Q: The target is a catechol 2,3-dioxygenase-like lactoylglutathione lyase family enzyme from Pseudomonadota.

Target sequence: MLKSLRFGSNDVAKSRAFYDATFAALGVGPSTAPAEYPLILYTLPGGTRFLCGPARDGEVATHANGGTVIFEAPSQEAVTSWHAAGLANGGSDEGAPEPKPQARGAFGAYLRDPDGNKIAAYHGLGMD

Starting binder: MSFEEMREAHIRLFERAFREAGADGDAEEARRRLEAVDNYDDLDQLFVEFMDRLNEAQRRAAQ

A: All structures and outcomes here are computed predictions, so real binding may differ.

Q: The first mutant is L13W, D44Y and F47Y. Binder Leu13 rests on target Pro34 and Tyr37, Asp44 forms salt bridges with target Arg6 and Arg56, and Phe47 lies against target Tyr37, Leu39 and Leu41. What happens?

A: It is predicted to bind worse than the start, which remains the reference, our best design so far. No reliable pose emerges. Lost charge pairing and added bulk are both plausible causes.

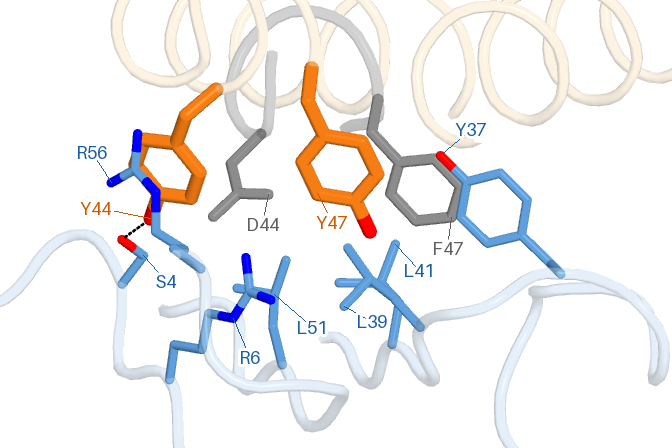
D44Y and F47Y near target Arg6, Tyr37 and Arg56, with old side chains gray, new ones orange and target residues blue. The close-ups each come from a single predicted structure, whose polar contacts are dashed; a bond that most other predictions lack is treated as absent in the text.

Q: What about D44W and F47W, replacing the same arginine partner and the same hydrophobic ring?

A: Predicted binding is worse, and the binder's placement is uncertain. Tryptophan cannot supply the aspartate's charge and may be too large at either site.

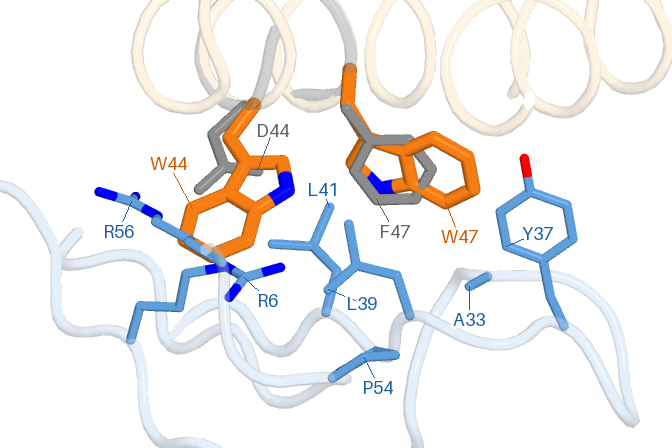
D44W and F47W, overlaid on the reference pose, near target Arg6, Tyr37, Leu39 and Arg56.

Q: Next come A9F, F47L and M51I. Besides the Phe47 contacts, these involve Ala9, whose backbone hydrogen bonds to target Tyr37, and Met51, which touches target Ala33, Pro34 and Leu41.

A: This mutant is predicted to bind worse, with no dependable structure for the complex. All the new residues are hydrophobic, which suggests that shape matters as well as greasiness.

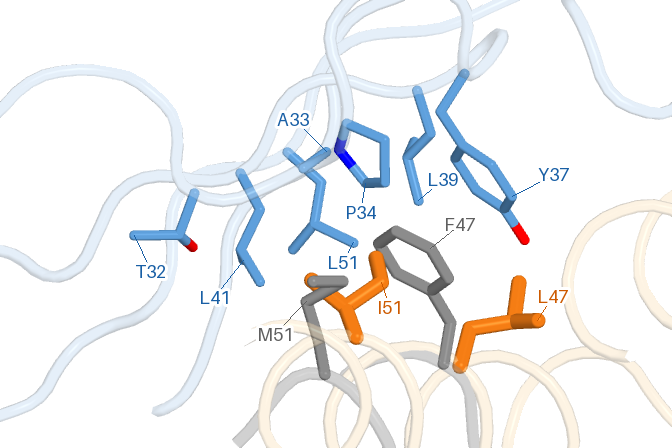
M51I and F47L beside target Ala33, Pro34, Tyr37 and Leu41.

Q: How do L13E and D41P fare? Leu13 covers target Pro34 and Tyr37, while Asp41 pairs with target Arg56.

A: They are predicted to bind worse, and the contacts are unresolved. Proline may disturb the binder's third helix, and glutamate may sit poorly against the target's rings.

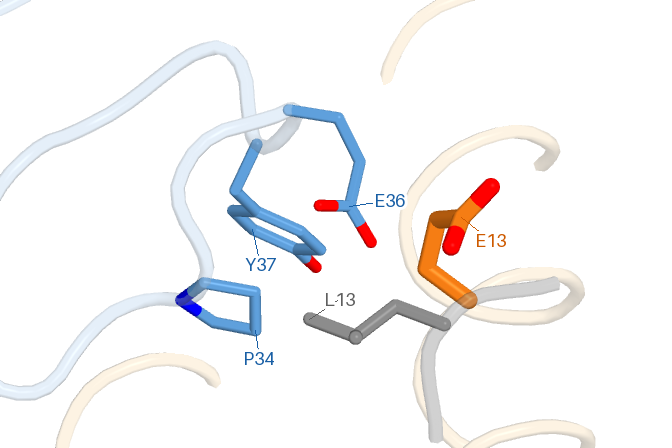
L13E beside target Pro34, Glu36 and Tyr37.

Q: And M1Q, F47Y and M51E? Met1, in a binder loop, touches target Pro38 and Pro54, and the other two share target Leu41.

A: The prediction is worse binding, without a trustworthy pose. Each mutation adds polarity at a largely nonpolar contact, which may cost more in shedding water than it returns.

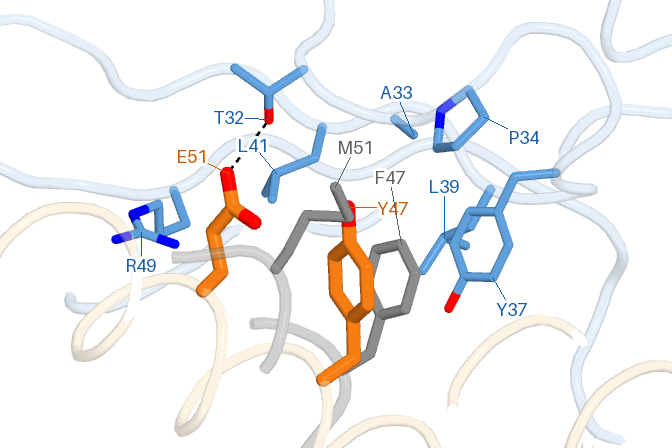
F47Y and M51E near target Pro34, Tyr37 and Leu41.

Q: Take L13P, Y40R and D41I. Leu13 meets target Pro34 and Tyr37, while Tyr40 leans on target Arg56 and Asp41 pairs with its charge.

A: This combination is predicted to bind worse and has no clear docking position. Proline could kink the first helix, and the other mutations make the surface facing target Arg56 more positive.

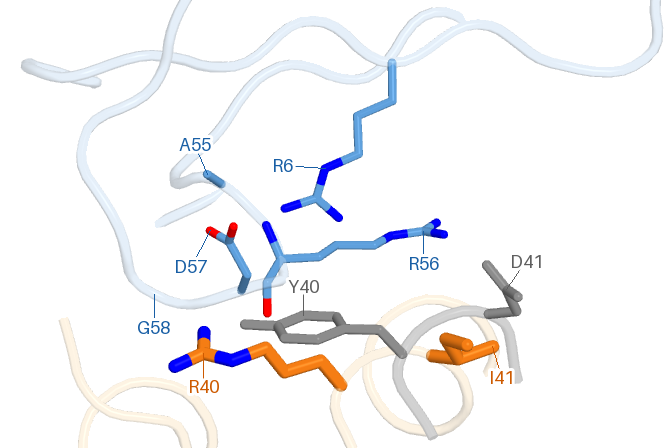
Y40R and D41I near target Arg6 and Arg56.

Q: What do L13F and D44E do, at the contact with target Pro34 and Tyr37 and the salt bridges to target Arg6 and Arg56?

A: The mutant is predicted to bind worse, with its pose in doubt. Charge and hydrophobic character are preserved, so side chain size may matter at one or both positions.

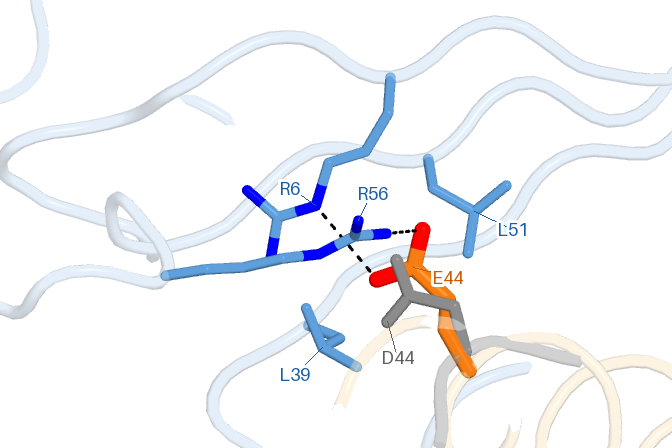
D44E among target Arg6, Leu39, Leu51 and Arg56.

Q: Suppose L13F, at that same contact, comes with Y40F and D52T. Tyr40 touches target Arg56, and Asp52 forms a salt bridge with target Arg49.

A: Worse binding is predicted, and no interface can be read reliably. Losing the salt bridge could contribute, but so could either new ring.

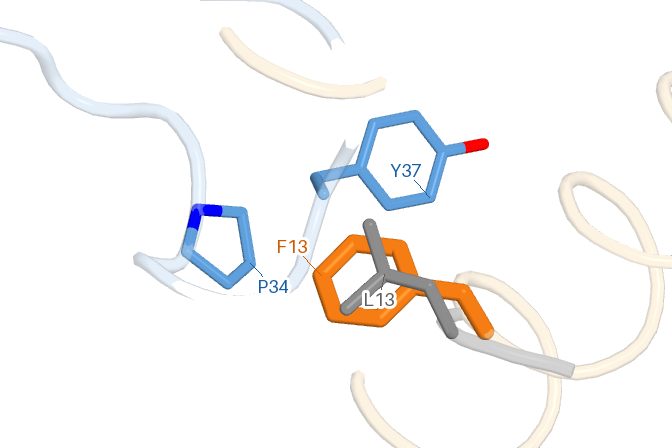
L13F beside target Pro34 and Tyr37.

Q: How about A9F, L13F and D44K? Ala9 and Leu13 both meet target Tyr37, and Asp44 pairs with target Arg6 and Arg56.

A: It is predicted to bind worse, with no settled pose. The target's arginines probably repel lysine, and the phenylalanines may crowd target Tyr37.

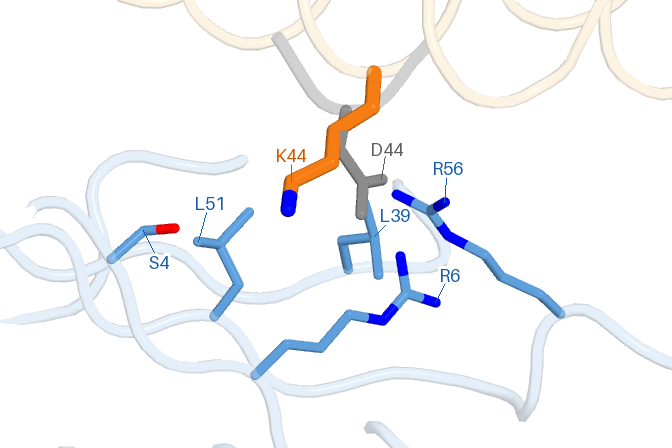
D44K near target Arg6, Leu51 and Arg56.

Q: Another mutant has M6L, M51T and N55R. Met6 lies on target Pro38 and Pro54, Met51 on target Ala33, Pro34 and Leu41, and Asn55 grazes target Thr32.

A: Binding is expected to be worse, and the arrangement is uncertain. The shorter replacements may lack methionine's flexible reach, though the arginine could also be responsible.

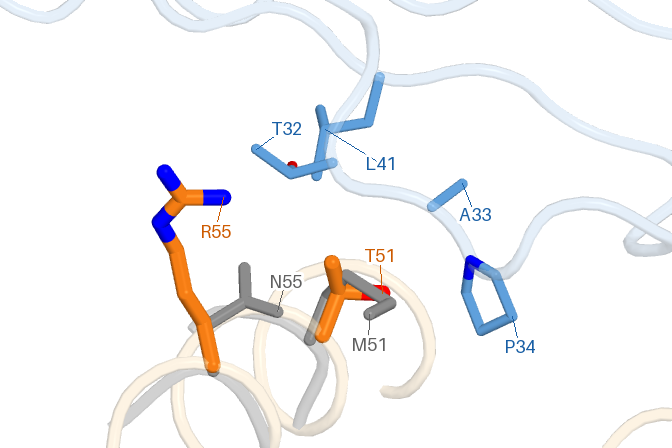
M51T and N55R near target Thr32, Ala33, Pro34 and Leu41.

Q: What of A9D and V48N? Ala9 has its backbone bond to target Tyr37, and Val48 nestles against target Leu41, Arg49 and Leu51.

A: The pair is predicted to bind worse and yields no reliable complex. Both replace small nonpolar side chains with polar ones that may lack partners.

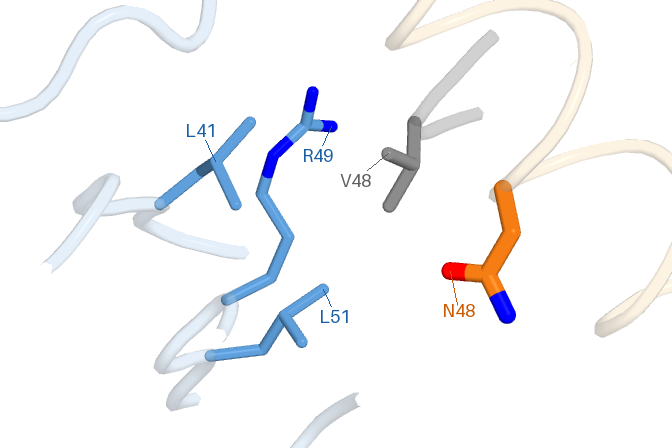
V48N beside target Leu41, Arg49 and Leu51.

Q: And V48I, M51R and N55T? Val48 and Met51 both touch target Leu41, and Asn55 just reaches target Thr32.

A: Here the prediction is worse binding, with no firm placement. Arginine's charge may be unwelcome on the nonpolar patch, but its effect isn't isolated.

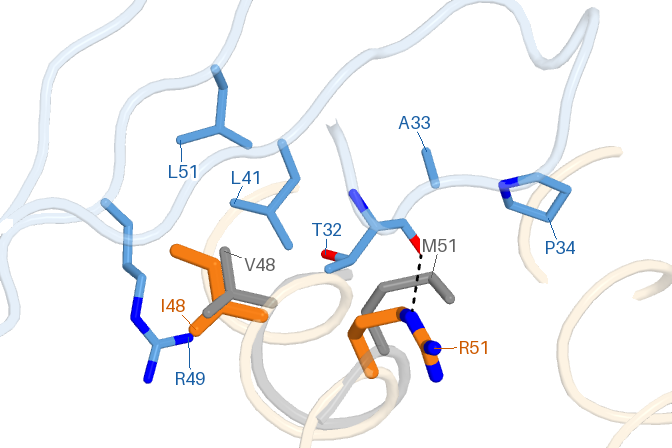
M51R and V48I near target Pro34, Leu41 and Arg49.

Q: What about D41E and N55V? Asp41 pairs with target Arg56, and Asn55 brushes target Thr32.

A: This mutant is predicted to bind far better and becomes the reference. Glu41 keeps the salt bridge, Val55 still only grazes target Thr32, and binder Met51 loses its contact with target Pro34, so the contacts don't explain the gain. Glutamate generally suits a helix better than aspartate, which might help, but neither mutation can be credited alone.

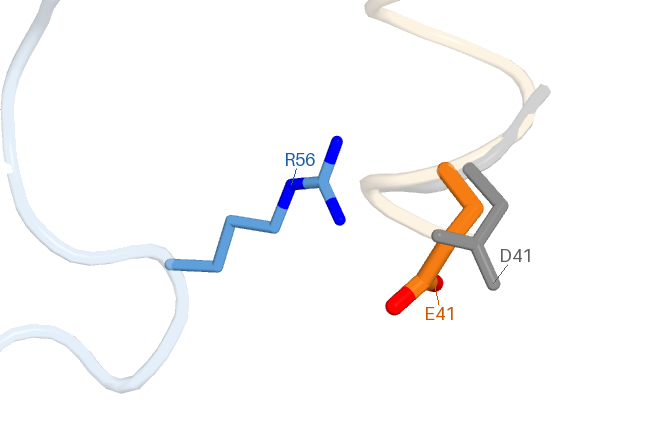
D41E beside target Arg56.

Q: On that reference, consider H10M, L13N and R31K. His10 hydrogen bonds to and rests on target Tyr37, Leu13 touches target Pro34 and Tyr37, and Arg31, in the second helix, has no steady target contact.

A: It is predicted to bind far worse, with no credible pose. Changing His10 and Leu13 together may remove too much support for target Tyr37.

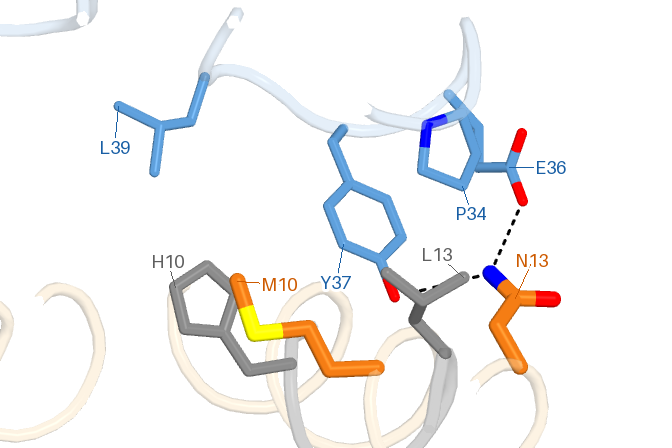
H10M and L13N near target Pro34, Glu36, Tyr37 and Leu39.

Q: What if L13N comes with A17D and Y40A? Leu13 has those same contacts, Ala17 has no lasting contact, and Tyr40 leans on target Arg56.

A: Predicted binding is better, and all three mutations join the reference. Asn13 hydrogen bonds to the backbone of target Glu36 and, through its own backbone, to target Tyr37. Asp17 also hydrogen bonds to that tyrosine, and binder Phe14 now touches it. Binder Ala9 and His10 give up their bonds to it and settle against target Pro38, while Ala40 still touches target Arg56.

The tyrosine's polar partners thus shift along the first helix. Since L13N also appears in the previous mutant, its value may depend on neighbors such as His10 and Asp17.

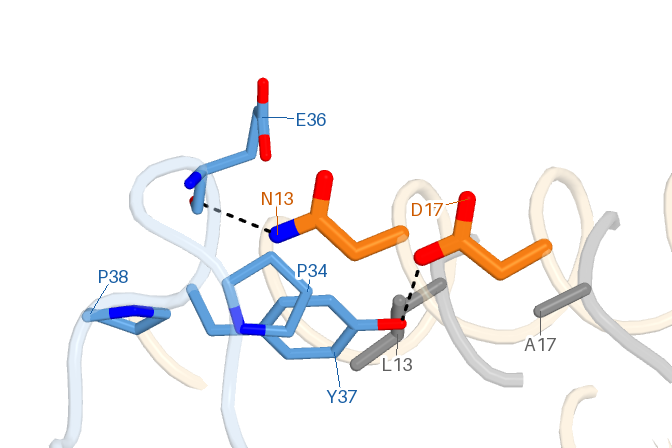
L13N and A17D beside target Glu36, Tyr37 and Pro38.

Q: Next are A40Y and D52N. Ala40 touches target Arg56, and Asp52 pairs with target Arg49.

A: The result is predicted to bind far worse. Tyr40 touches target Arg56, but Asn52 hardly reaches target Arg49. Binder Met6 also loses its packing against target Leu39, as does Glu41 against target Arg56. Earlier references carry Tyr40, so the lost salt bridge seems the likelier cause, though it isn't isolated.

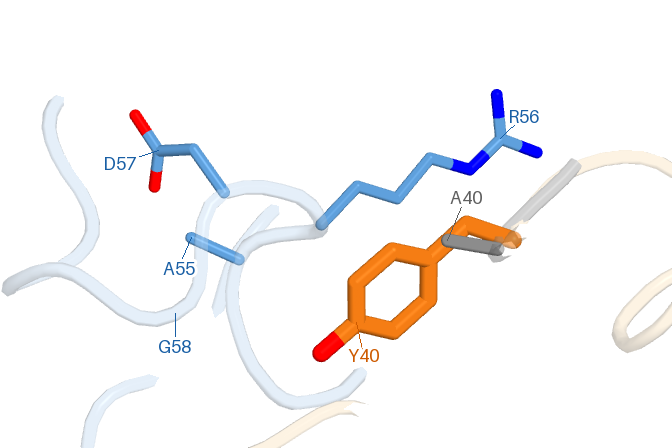
A40Y near target Ala55, Arg56 and Gly58.

Q: How do F14K and M51F fare? Phe14 touches target Tyr37, and in this reference Met51 spans target Thr32, Ala33, Pro34, Tyr37 and Leu41.

A: Far worse binding is predicted, and the pose is no longer dependable. Lysine removes an aromatic neighbor of the tyrosine, and a rigid ring may not fit where methionine bends.

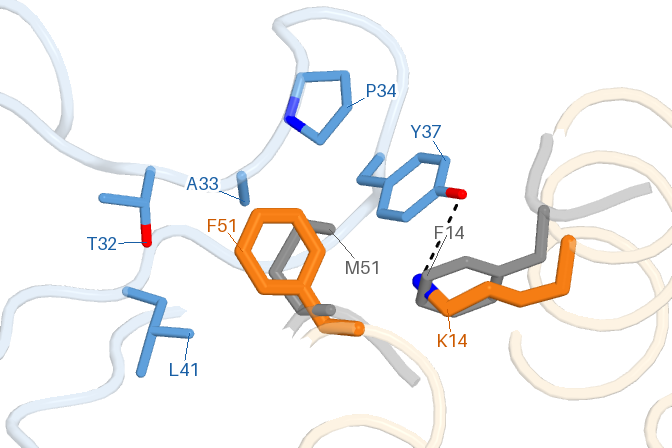
M51F and F14K near target Ala33, Pro34, Tyr37 and Leu41.

Q: What about M6V, R16H and E41R? Met6 lies on target Pro38, Leu39 and Pro54, Arg16 skims target Glu36 and Tyr37, and Glu41 now simply rests against target Arg56.

A: Predicted binding is about the same, so the reference stays. Val6 keeps only target Pro54, His16 has no steady contact, and Arg41 grazes target Arg56. These positions seem tolerant here, even of a charge reversal, unless opposing effects cancel.

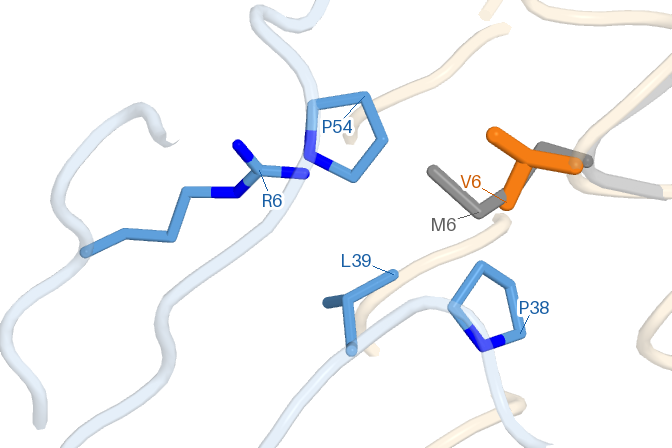
M6V near target Pro38, Leu39 and Pro54.

Q: And N13I, F14M and V48T? Asn13 hydrogen bonds to target Glu36 and Tyr37, Phe14 touches that tyrosine, and Val48 meets target Leu51.

A: This mutant is predicted to bind far worse. Ile13 keeps the same neighbors without the hydrogen bonds, and Met14 still touches target Tyr37, but Asp17 no longer packs against it. Thr48 meets target Arg49, and binder Arg16 gains a salt bridge with target Glu36. That gain apparently cannot offset the other changes, among which the lost hydrogen bonds are a plausible cause.

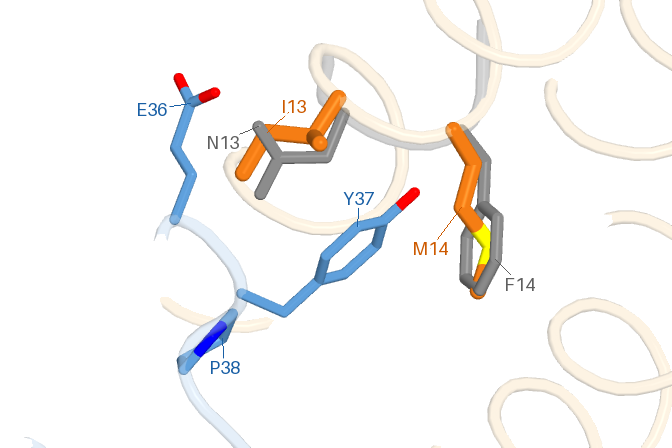
N13I and F14M beside target Glu36, Tyr37 and Pro38.

Q: Which design is best overall?

A: The one carrying L13N, A17D, Y40A, D41E and N55V. It is predicted to bind far better than the start, with a confidently modelled interface.

Final binder: MSFEEMREAHIRNFERDFREAGADGDAEEARRRLEAVDNAEDLDQLFVEFMDRLVEAQRRAAQ

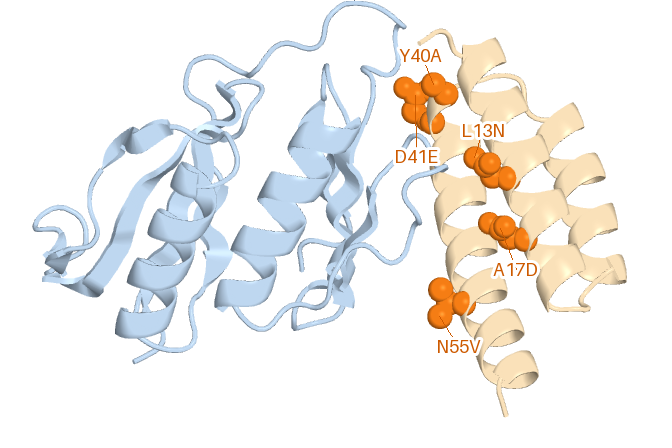
The final complex, with the target pale blue, the binder pale orange and side chains that differ from the start as orange spheres.

Q: What does this target want from a binder?

A: The predictions favor a first helix that holds the target loop around Glu36 and Tyr37, with hydrogen bonding side chains at Asn13 and Asp17 and an aromatic ring at Phe14. Binder Met1, Met6, Ala9 and His10 cover target Pro38 alongside.

On the third helix, they favor a hydrophobic center of Phe47, Val48 and flexible Met51 over the patch containing target Leu39, Leu41 and Leu51. Acids flank it, with Asp44 facing target Arg6 and Arg56, and Asp52 facing target Arg49. A small residue suffices at binder position 40, and Glu41 with Val55 is favored for reasons the contacts leave open.

They disfavor mutants that remove those flanking acids, add charge or bulk to the hydrophobic center, or put proline in the helices. Because every mutant combines mutations, these preferences for individual positions remain inferences.